Editing an antibody against a tail assembly protein

The target was a tail assembly protein, or possibly one domain of it: MTTNSPVVVTMKDIRACKMCSGGTRDFFRRHNMDWSKFLAEGLPEEQFIATGDAMAMQVVNKARERHGR

The starting antibody Fv, numbered sequentially along each chain: VH: QVQLVESGGGLVKPGGSLRLSCAASGFTMKNISTNWVRQAPGKGLEWVGRIRAKILNYTTDHAAPVKGRFAISRDDSENTLYLQMNSLKTEDTAVYYCTTYLFVEYGGELTAPPVWGQGTMVTVSS VL: DIQMTQSPSSLSASVGDRVTITCRAGQSSYKSVNWYQQKPGKAPKLLIYATSTLQSGVPSRFSGSGSGTDFTLTISSLQREDFATYYCQQQNYPWSFGGGTKVEIK

In silico complex, binder last:
Amino acid sequence: MTTNSPVVVTMKDIRACKMCSGGTRDFFRRHNMDWSKFLAEGLPEEQFIATGDAMAMQVVNKARERHGR
Amino acid sequence: QVQLVESGGGLVKPGGSLRLSCAASGFTMKNISTNWVRQAPGKGLEWVGRIRAKILNYTTDHAAPVKGRFAISRDDSENTLYLQMNSLKTEDTAVYYCTTYLFVEYGGELTAPPVWGQGTMVTVSS
Amino acid sequence: DIQMTQSPSSLSASVGDRVTITCRAGQSSYKSVNWYQQKPGKAPKLLIYATSTLQSGVPSRFSGSGSGTDFTLTISSLQREDFATYYCQQQNYPWSFGGGTKVEIK
């Protein structure tokens, strides 16, 4: 059995939640999350989950859906 | 069973210091961010500050009225959160709650319902 | 930061009445609203999270709804034990709370 690959959140998931670019960049700033790394390769869901923000949970749910979960 | 227990409250004079502790049991704090919230007698709930999870580098934030006077720290090996309160003012009189969230999958969706302790009373009075 | 404006600040109602409490977020809150009940001398008790999800052990007469900036807590048939103060909260950093609604039973 393959282990499930780590769920990686990307810009696709932000767009699926219909979140504006300004609000997304503010979210990254407020949580000290690496915007450049996110754009380049995405970030693991664990960083979003660790914020505890309801916004982050919605984005993770979209990423999980995209990963077939 | 999931539990947060605050301790260390008491009476202190203005200008004094006090350190609050919050012991977590039934879950591991390392992977979640945690908050302090306070409530002055007869008043509403006020967010005091937070310390982020290890994956977010343990960074902290504080509400403006306490910035520079309060410091939040954690010891994940002891599953304990701390609030160091310095230069206390009468306005800091409140019940202090430690609070966090736990992850729940409900209807196929991940959510993060909050979890609260019972609070510890801090009285700042001459 | 998202400001939460809760109304009314107090209300009186009879046992059996339908009670509605509202919160308005200063900007869209992304399904972030929680509702708490608080009785004197006690910690806040979570009733509703993620806007509409009922917390385990909470009676089904409590319900939450809303989207965008407008959110409601409804008690479909008020009971004597529902005499308390209710708070809304948005759960994005930084957390913020509504001013509270004291529910008094006639």
């Amino acid at each position: 059995m393959t282990t499930n690959s780590p769920v990686v959140v990307t810009m696709k998931d932000i767009r699926a939640c219909k979140m504006c670019s300004g609000g997304t960049r503010d979210f990254f700033r407020r949580h000290n999350m690496d915007w450049s790394k996110f754009l380049a390769e995405g970030l693991p869901e664990e960083q979003f989950i660790a914020t505890g923000d309801a916004m982050a949970m919605q984005v993770v749910n979209k990423a999980r859906e995209r990963h077939g979960r | 069973q999931v539990q947060l227990v605050e301790s260390g409250g008491g009476l202190v004079k203005p200008g004094g210091s006090l350190r609050l502790s919050c012991a977590a049991s039934g879950f591991t704090m390392k992977n979640i961010s945690t908050n302090w919230v306070r409530q002055a007698p007869g008043k509403g709930l006020e967010w005091v500050g937070r310390i982020r999870a290890k994956i977010l580098n343990y960074t902290t934030d504080h509400a403006a009225p306490v910035k520079g006077r309060f410091a939040i720290s954690r010891d994940d090996s002891e599953n304990t959160l701390y609030l160091q309160m310095n230069s206390l003012k009468t306005e800091d009189t409140a019940v202090y709650y430690c609070t966090t969230y736990l992850f729940v999958e409900y209807g196929g969706e991940l959510t993060a319902p909050p979890v609260w302790g019972q609070g510890t009373m801090v009285t700042v009075s001459s | 930061d998202i400001q939460m404006t809760q109304s009314p600040s107090s209300l009186s109602a009879s046992v059996g009445d339908r009670v509605t409490i509202t919160c308005r977020a200063g900007q869209s809150s992304y399904k972030s609203v929680n509702w708490y009940q608080q009785k004197p001398g006690k910690a806040p008790k979570l009733l509703i999270y993620a806007t509409s999800t009922l917390q385990s052990g909470v009676p089904s007469r409590f319900s939450g709804s809303g989207s965008g900036t407008d959110f409601t807590l409804t008690i479909s048939s008020l009971q004597r034990e529902d005499f308390a103060t209710y708070y809304c909260q948005q759960q994005n950093y930084p957390w913020s709370f509504g001013g509270g609604t004291k529910v008094e039973i006639k």

All structures and binding outcomes here were predicted by computation, and none has been measured.

1. The first variant changed heavy-chain I to Y at position 55, in CDR-H2, where the isoleucine rested against target E46 and Q47. It was predicted to bind worse and was dropped. The tyrosine kept those neighbours and reached target P44 as well, but heavy-chain Y101 lost touch with target T51. The extra bulk may have disturbed the fit nearby.

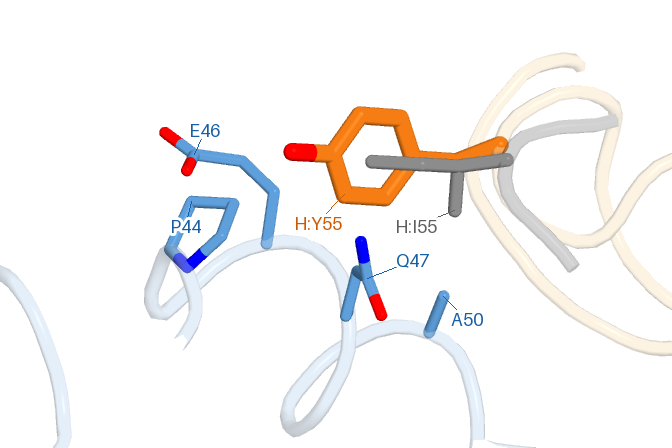
Heavy-chain I to Y at position 55 beside target P44, E46, Q47 and A50, with the old side chain gray, the new one orange and target residues blue. In every panel, a dashed line is a polar contact in that particular model; the text follows the consensus of the predictions, so the two can differ.

2. In CDR-H3, heavy-chain Y101 lay against target T51 and G52 and hydrogen-bonded to the backbone of A50 and G52. The edit was Y to D at position 101. Relative to the working design, it seemed to strongly disfavor complex formation. No reliable pose emerged. Aspartate is short and charged, and probably could neither cover this surface nor reach the same backbone atoms.

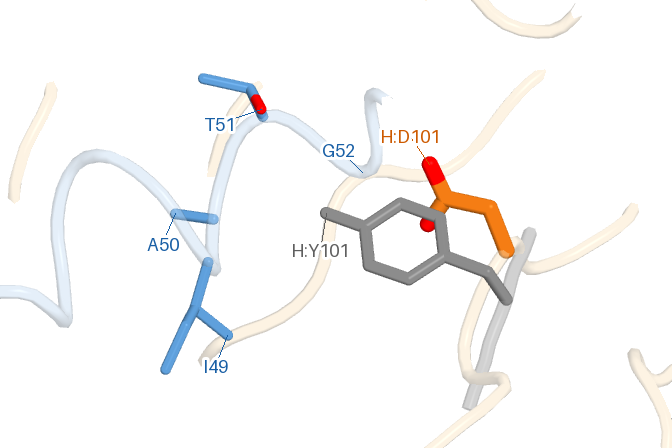
Heavy-chain Y to D at position 101, overlaid on the earlier pose, with target I49, A50, T51 and G52.

3. Light-chain Y to H at position 30 replaced a CDR-L1 residue that touched target M19 and M55 and made a backbone hydrogen bond to Q58. Predicted affinity came out about flat, so the tyrosine stayed. Histidine kept the M19 contact and the hydrogen bond but let go of M55, while heavy-chain E109 settled against target N61. The smaller ring appeared to serve about as well.

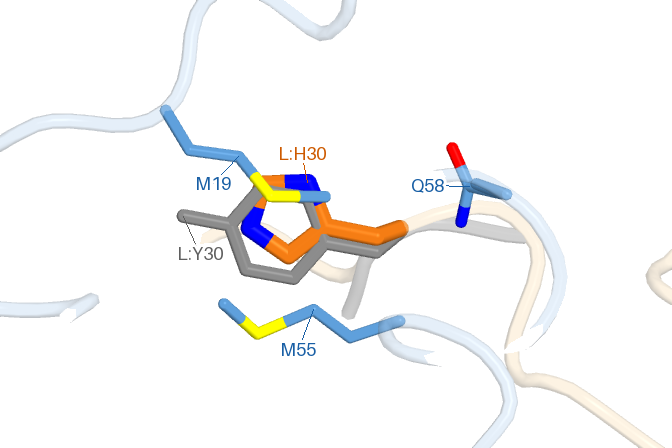
Light-chain Y to H at position 30, with target M19, M55 and Q58.

4. Heavy-chain Y to N at position 101 again replaced the ring that sat on target T51 and G52 and bonded to the nearby backbone. Our calculations indicated that this heavily disfavored complex formation, and the antibody could not be placed with confidence. Asparagine is neutral, so aspartate's charge was unlikely to be the whole problem. Both lack tyrosine's reach and broad face.

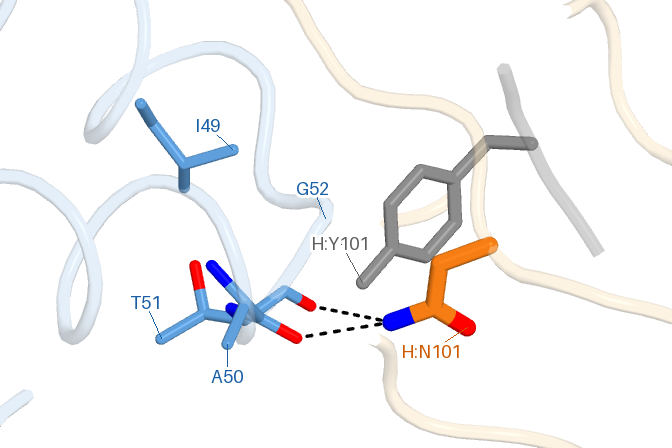
Heavy-chain Y to N at position 101, with target I49, A50, T51 and G52.

5. Heavy-chain L56, in CDR-H2, nestled against target Q47, A50 and T51. With L to P at position 56, the modelled grip on the target loosened sharply, leaving no trustworthy pose. Proline has less nonpolar reach than leucine and restricts the backbone, so it may have both removed packing and bent the loop.

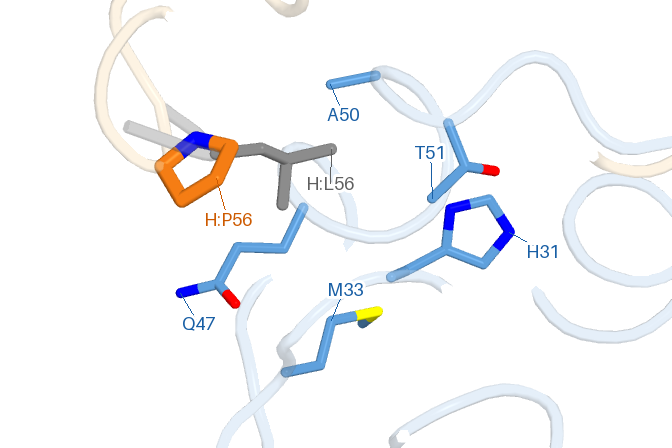
Heavy-chain L to P at position 56, with target H31, M33, Q47, A50 and T51.

6. Heavy-chain L to S at position 56 put a small polar residue in place of the same leucine on target Q47, A50 and T51. This variant was a drop, with weaker predicted binding. The antibody shifted, and the serine hydrogen-bonded to the backbone of target R69. Heavy-chain R52 lost its bond to target R30, and heavy-chain Y101 its hold on target A50 and T51. Leucine's bulk likely helped anchor the original pose.

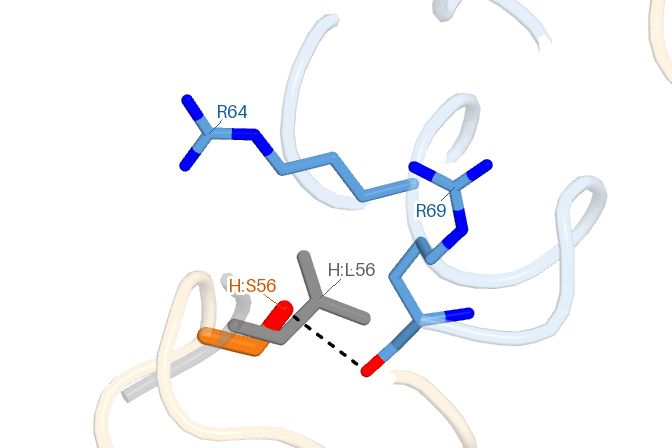
Heavy-chain L to S at position 56, with the old binder overlaid on the new pose, near target R64 and R69.

7. Heavy-chain Y to P at position 101 exchanged the tyrosine on target A50, T51 and G52 for a compact, rigid residue. Compared with the working design, complex formation was predicted to be far less favorable. No dependable pose was found. Proline offers neither an aromatic face nor a hydroxyl, and it may also have distorted CDR-H3.

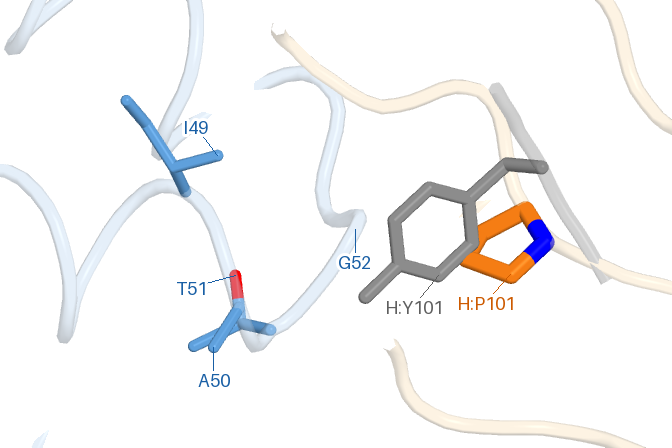
Heavy-chain Y to P at position 101, superimposed on the earlier pose, with target I49, A50, T51 and G52.

8. Heavy-chain E109, in CDR-H3, only grazed target N61. After E to D at position 109, computed affinity was essentially level, and the glutamate was retained. The aspartate packed against N61 but sat near the like charge of target E65, and heavy-chain R50 lost its bond to the backbone of target R30. Small gains and costs may have cancelled.

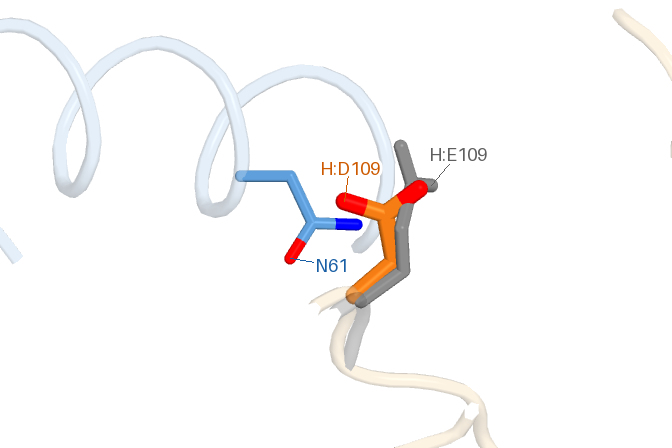
Heavy-chain E to D at position 109, with target N61.

9. Light-chain Y to I at position 30 removed the ring on target M19 and M55, at the residue whose backbone bonded to Q58. The calculations indicated that this favored complex formation, and the variant became the working design. The isoleucine itself merely brushed target A54. Elsewhere, heavy-chain R50 traded its bond to the target R30 backbone for one to the T51 backbone and a salt bridge with D53, and light-chain K31 bonded to the backbone of target C17. The benefit was probably indirect: without a ring here, the antibody may have seated differently.

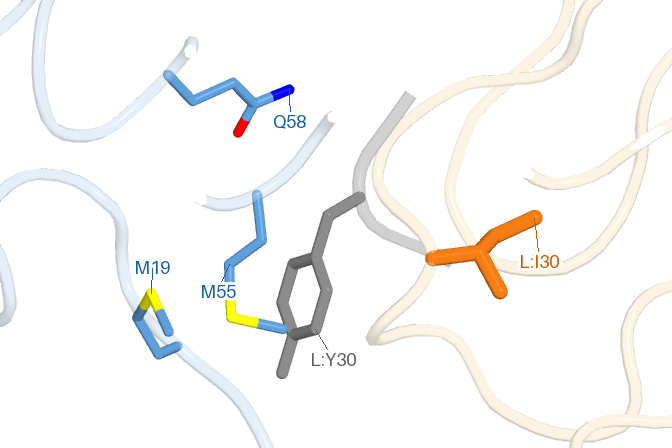
Light-chain Y to I at position 30, with target M19, M55 and Q58.

10. Nearby in CDR-L1, light-chain S32 made only glancing contact with target A54. With S to Y at position 32, the predicted grip slackened greatly, and the serine stayed. The tyrosine did press on A54, but heavy-chain R50 lost its links to target T51 and D53, and light-chain K31 its bond to target C17. Contacts gained elsewhere did not compensate. The large ring likely pushed the partners out of their new arrangement.

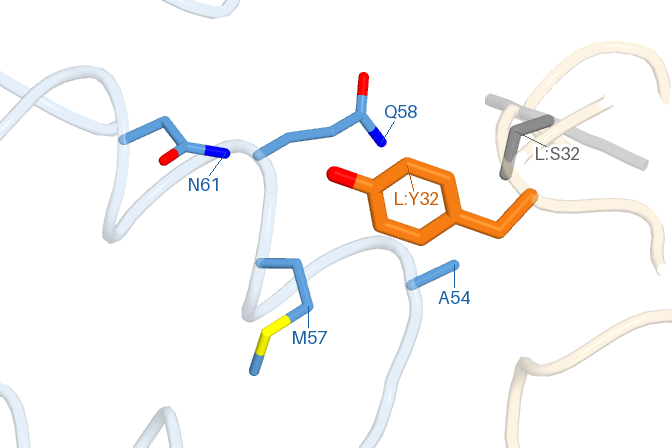
Light-chain S to Y at position 32, with target A54, M57, Q58 and N61.

11. Light-chain N92, in CDR-L3, touched target D53 and hydrogen-bonded to the backbone of A54 and M55. The edit was N to H at position 92. This variant was a keeper, predicted to bind better, and it was carried forward with light-chain I30. Histidine packed against target A54 and M55, while heavy-chain S33 and A112 gained contact with target T51 and G52, respectively. Closer packing apparently outweighed the hydrogen bonds lost here and elsewhere, as well as the approach of heavy-chain R50 to the like-charged target R30.

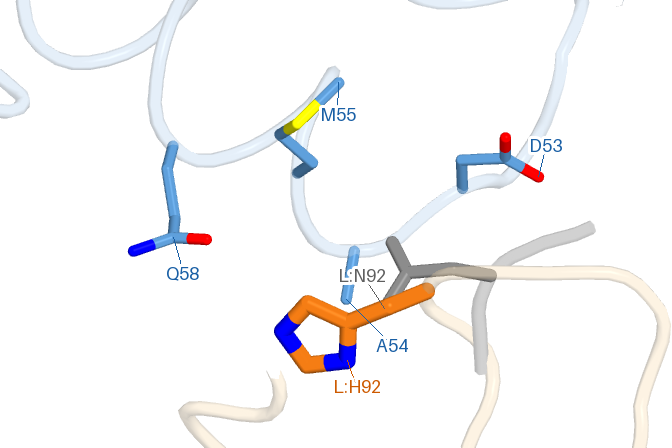
Light-chain N to H at position 92, with target D53, A54, M55 and Q58.

12. Light-chain H to R at position 92 replaced the histidine now lying on target A54 and M55. Against the updated working design, it appeared to disfavor complex formation by a wide margin. The arginine gave up that packing and ended up near target R30, and heavy-chain R50 lost its salt bridge with target D53. A long, positive side chain probably fitted poorly and was repelled by R30.

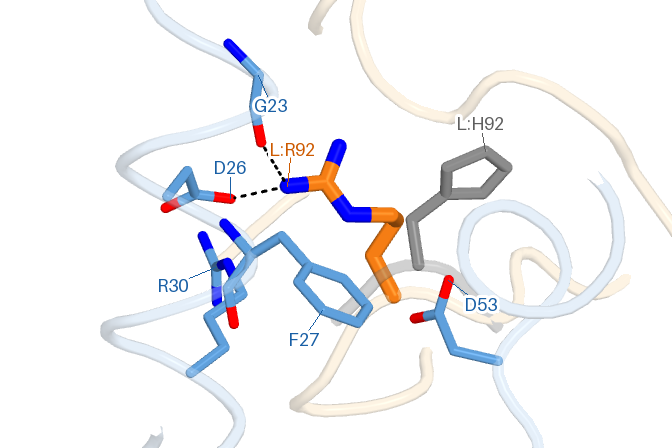
Light-chain H to R at position 92, with the old binder overlaid on the new pose, near target D26, F27, R30 and D53.

13. Light-chain Q91, also in CDR-L3, hydrogen-bonded to the backbone of target G52 and paired its own backbone with that of A54. For Q to T at position 91, predicted affinity fell steeply, and the edit was discarded. Threonine made neither bond and scarcely reached target D53. Heavy-chain R50 again swapped its D53 salt bridge for bonds to target R30 and H31. The short, branched side chain likely could not span glutamine's distance.

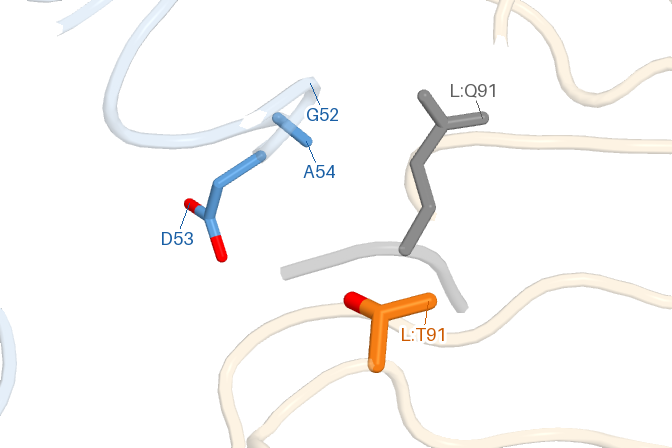
Light-chain Q to T at position 91, with target G52, D53 and A54.

14. In the working design, heavy-chain E109 now both touched and hydrogen-bonded to target N61. The edit E to R at position 109 reversed its charge. Our calculations pointed to much less favorable complex formation. Arginine kept the touch but not the bond, and heavy-chain S33 and L56 lost contacts, although heavy-chain Y101 regained bonds to the target backbone. Since aspartate had been tolerated earlier, charge or length may have mattered, but the contacts did not clearly explain so large a decline.

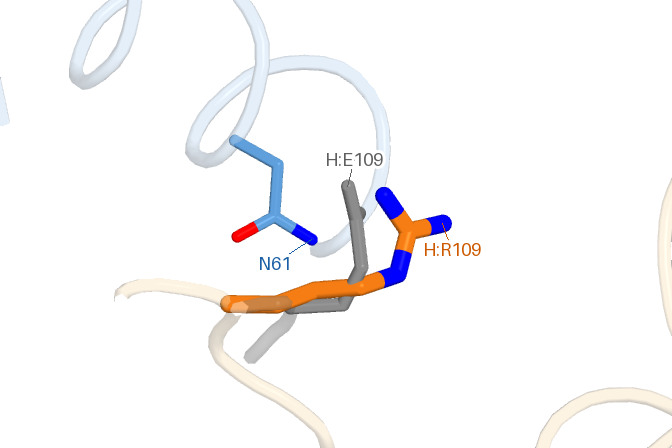
Heavy-chain E to R at position 109, with target N61.

15. Heavy-chain Y to N at position 101 was tried again, now that the tyrosine's only contact was with target G52. The computed grip weakened drastically, once more without a credible pose. The ring evidently mattered more than its sparse contact suggested, perhaps because it also supported the shape of CDR-H3.

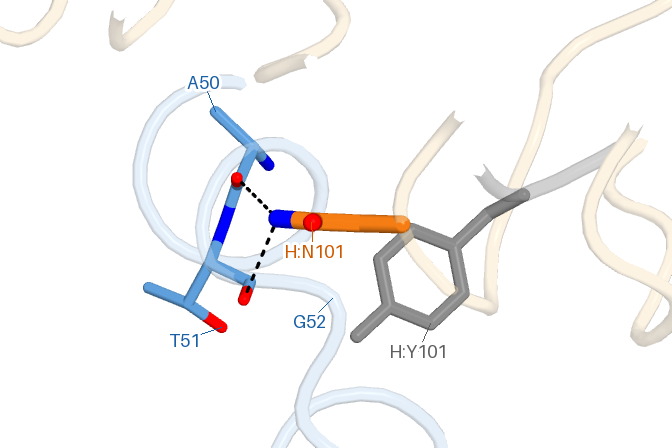
Heavy-chain Y to N at position 101, with target A50, T51 and G52.

16. Heavy-chain S33, in CDR-H1, touched target T51 and bonded to the backbone of A50 through both its hydroxyl and its own backbone. The edit was S to F at position 33. The variant was predicted to bind far worse and was set aside. Phenylalanine kept the backbone pairing and packed on target H31, A50 and T51, but it had no hydroxyl to offer. Losing that bond, crowding a tight spot, or both probably outweighed the added surface.

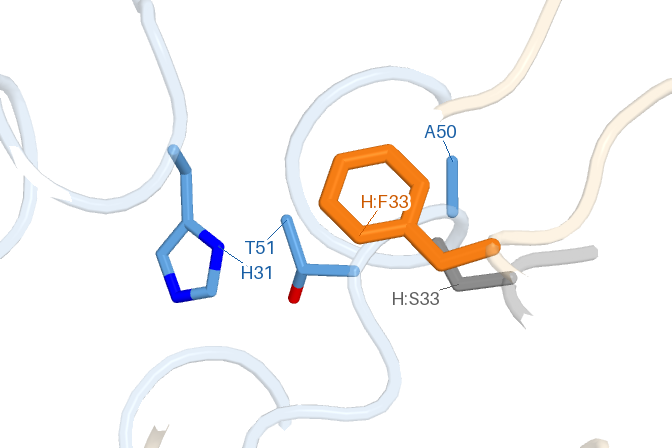
Heavy-chain S to F at position 33, with target H31, A50 and T51.

The best design overall carried two light-chain edits, Y to I at position 30 and N to H at position 92. It was predicted to bind far better than the start, with a confidently modelled interface.

Its sequence was: VH: QVQLVESGGGLVKPGGSLRLSCAASGFTMKNISTNWVRQAPGKGLEWVGRIRAKILNYTTDHAAPVKGRFAISRDDSENTLYLQMNSLKTEDTAVYYCTTYLFVEYGGELTAPPVWGQGTMVTVSS VL: DIQMTQSPSSLSASVGDRVTITCRAGQSSIKSVNWYQQKPGKAPKLLIYATSTLQSGVPSRFSGSGSGTDFTLTISSLQREDFATYYCQQQHYPWSFGGGTKVEIK

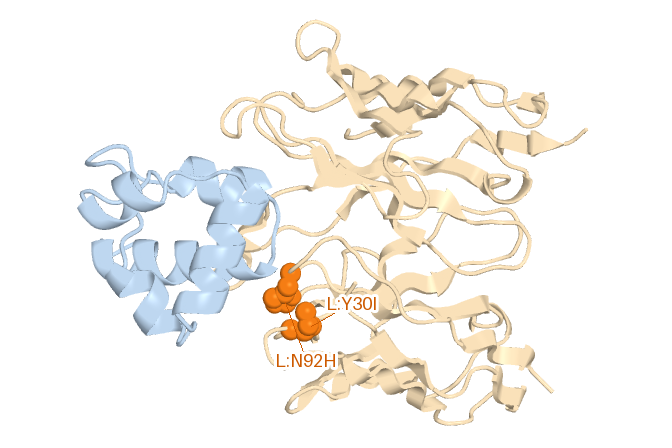
The whole final complex, with the target pale blue, the binder pale orange and the side chains that differ from the start as orange spheres.

The predictions favored a binder that fitted closely around the target stretch from A50 to M55. On the heavy chain, that meant a small hydrogen-bonding serine at 33, a bulky nonpolar leucine at 56 and an aromatic tyrosine at 101, with isoleucine preferred over tyrosine at 55. On the light chain, it meant a small residue at 32, a glutamine at 91 long enough to reach the target backbone, and a histidine at 92 to cover target A54 and M55. Isoleucine did better than either ring at light-chain 30, despite touching less.

Further along, either acidic residue served at heavy-chain 109, beside target N61. Heavy-chain F103 and L110 covered target I49 and M57, and heavy-chain E105 paired with target R64, though these were never edited. The salt bridge from heavy-chain R50 to target D53 accompanied both improvements but did not guarantee a good prediction.

The predictions argued against replacing heavy-chain L56 or Y101 with short polar residues or proline, putting large rings where the serines sat, and placing arginine at light-chain 92 or heavy-chain 109. Extra contact at an edited residue was a poor guide when it came at the cost of the surrounding fit.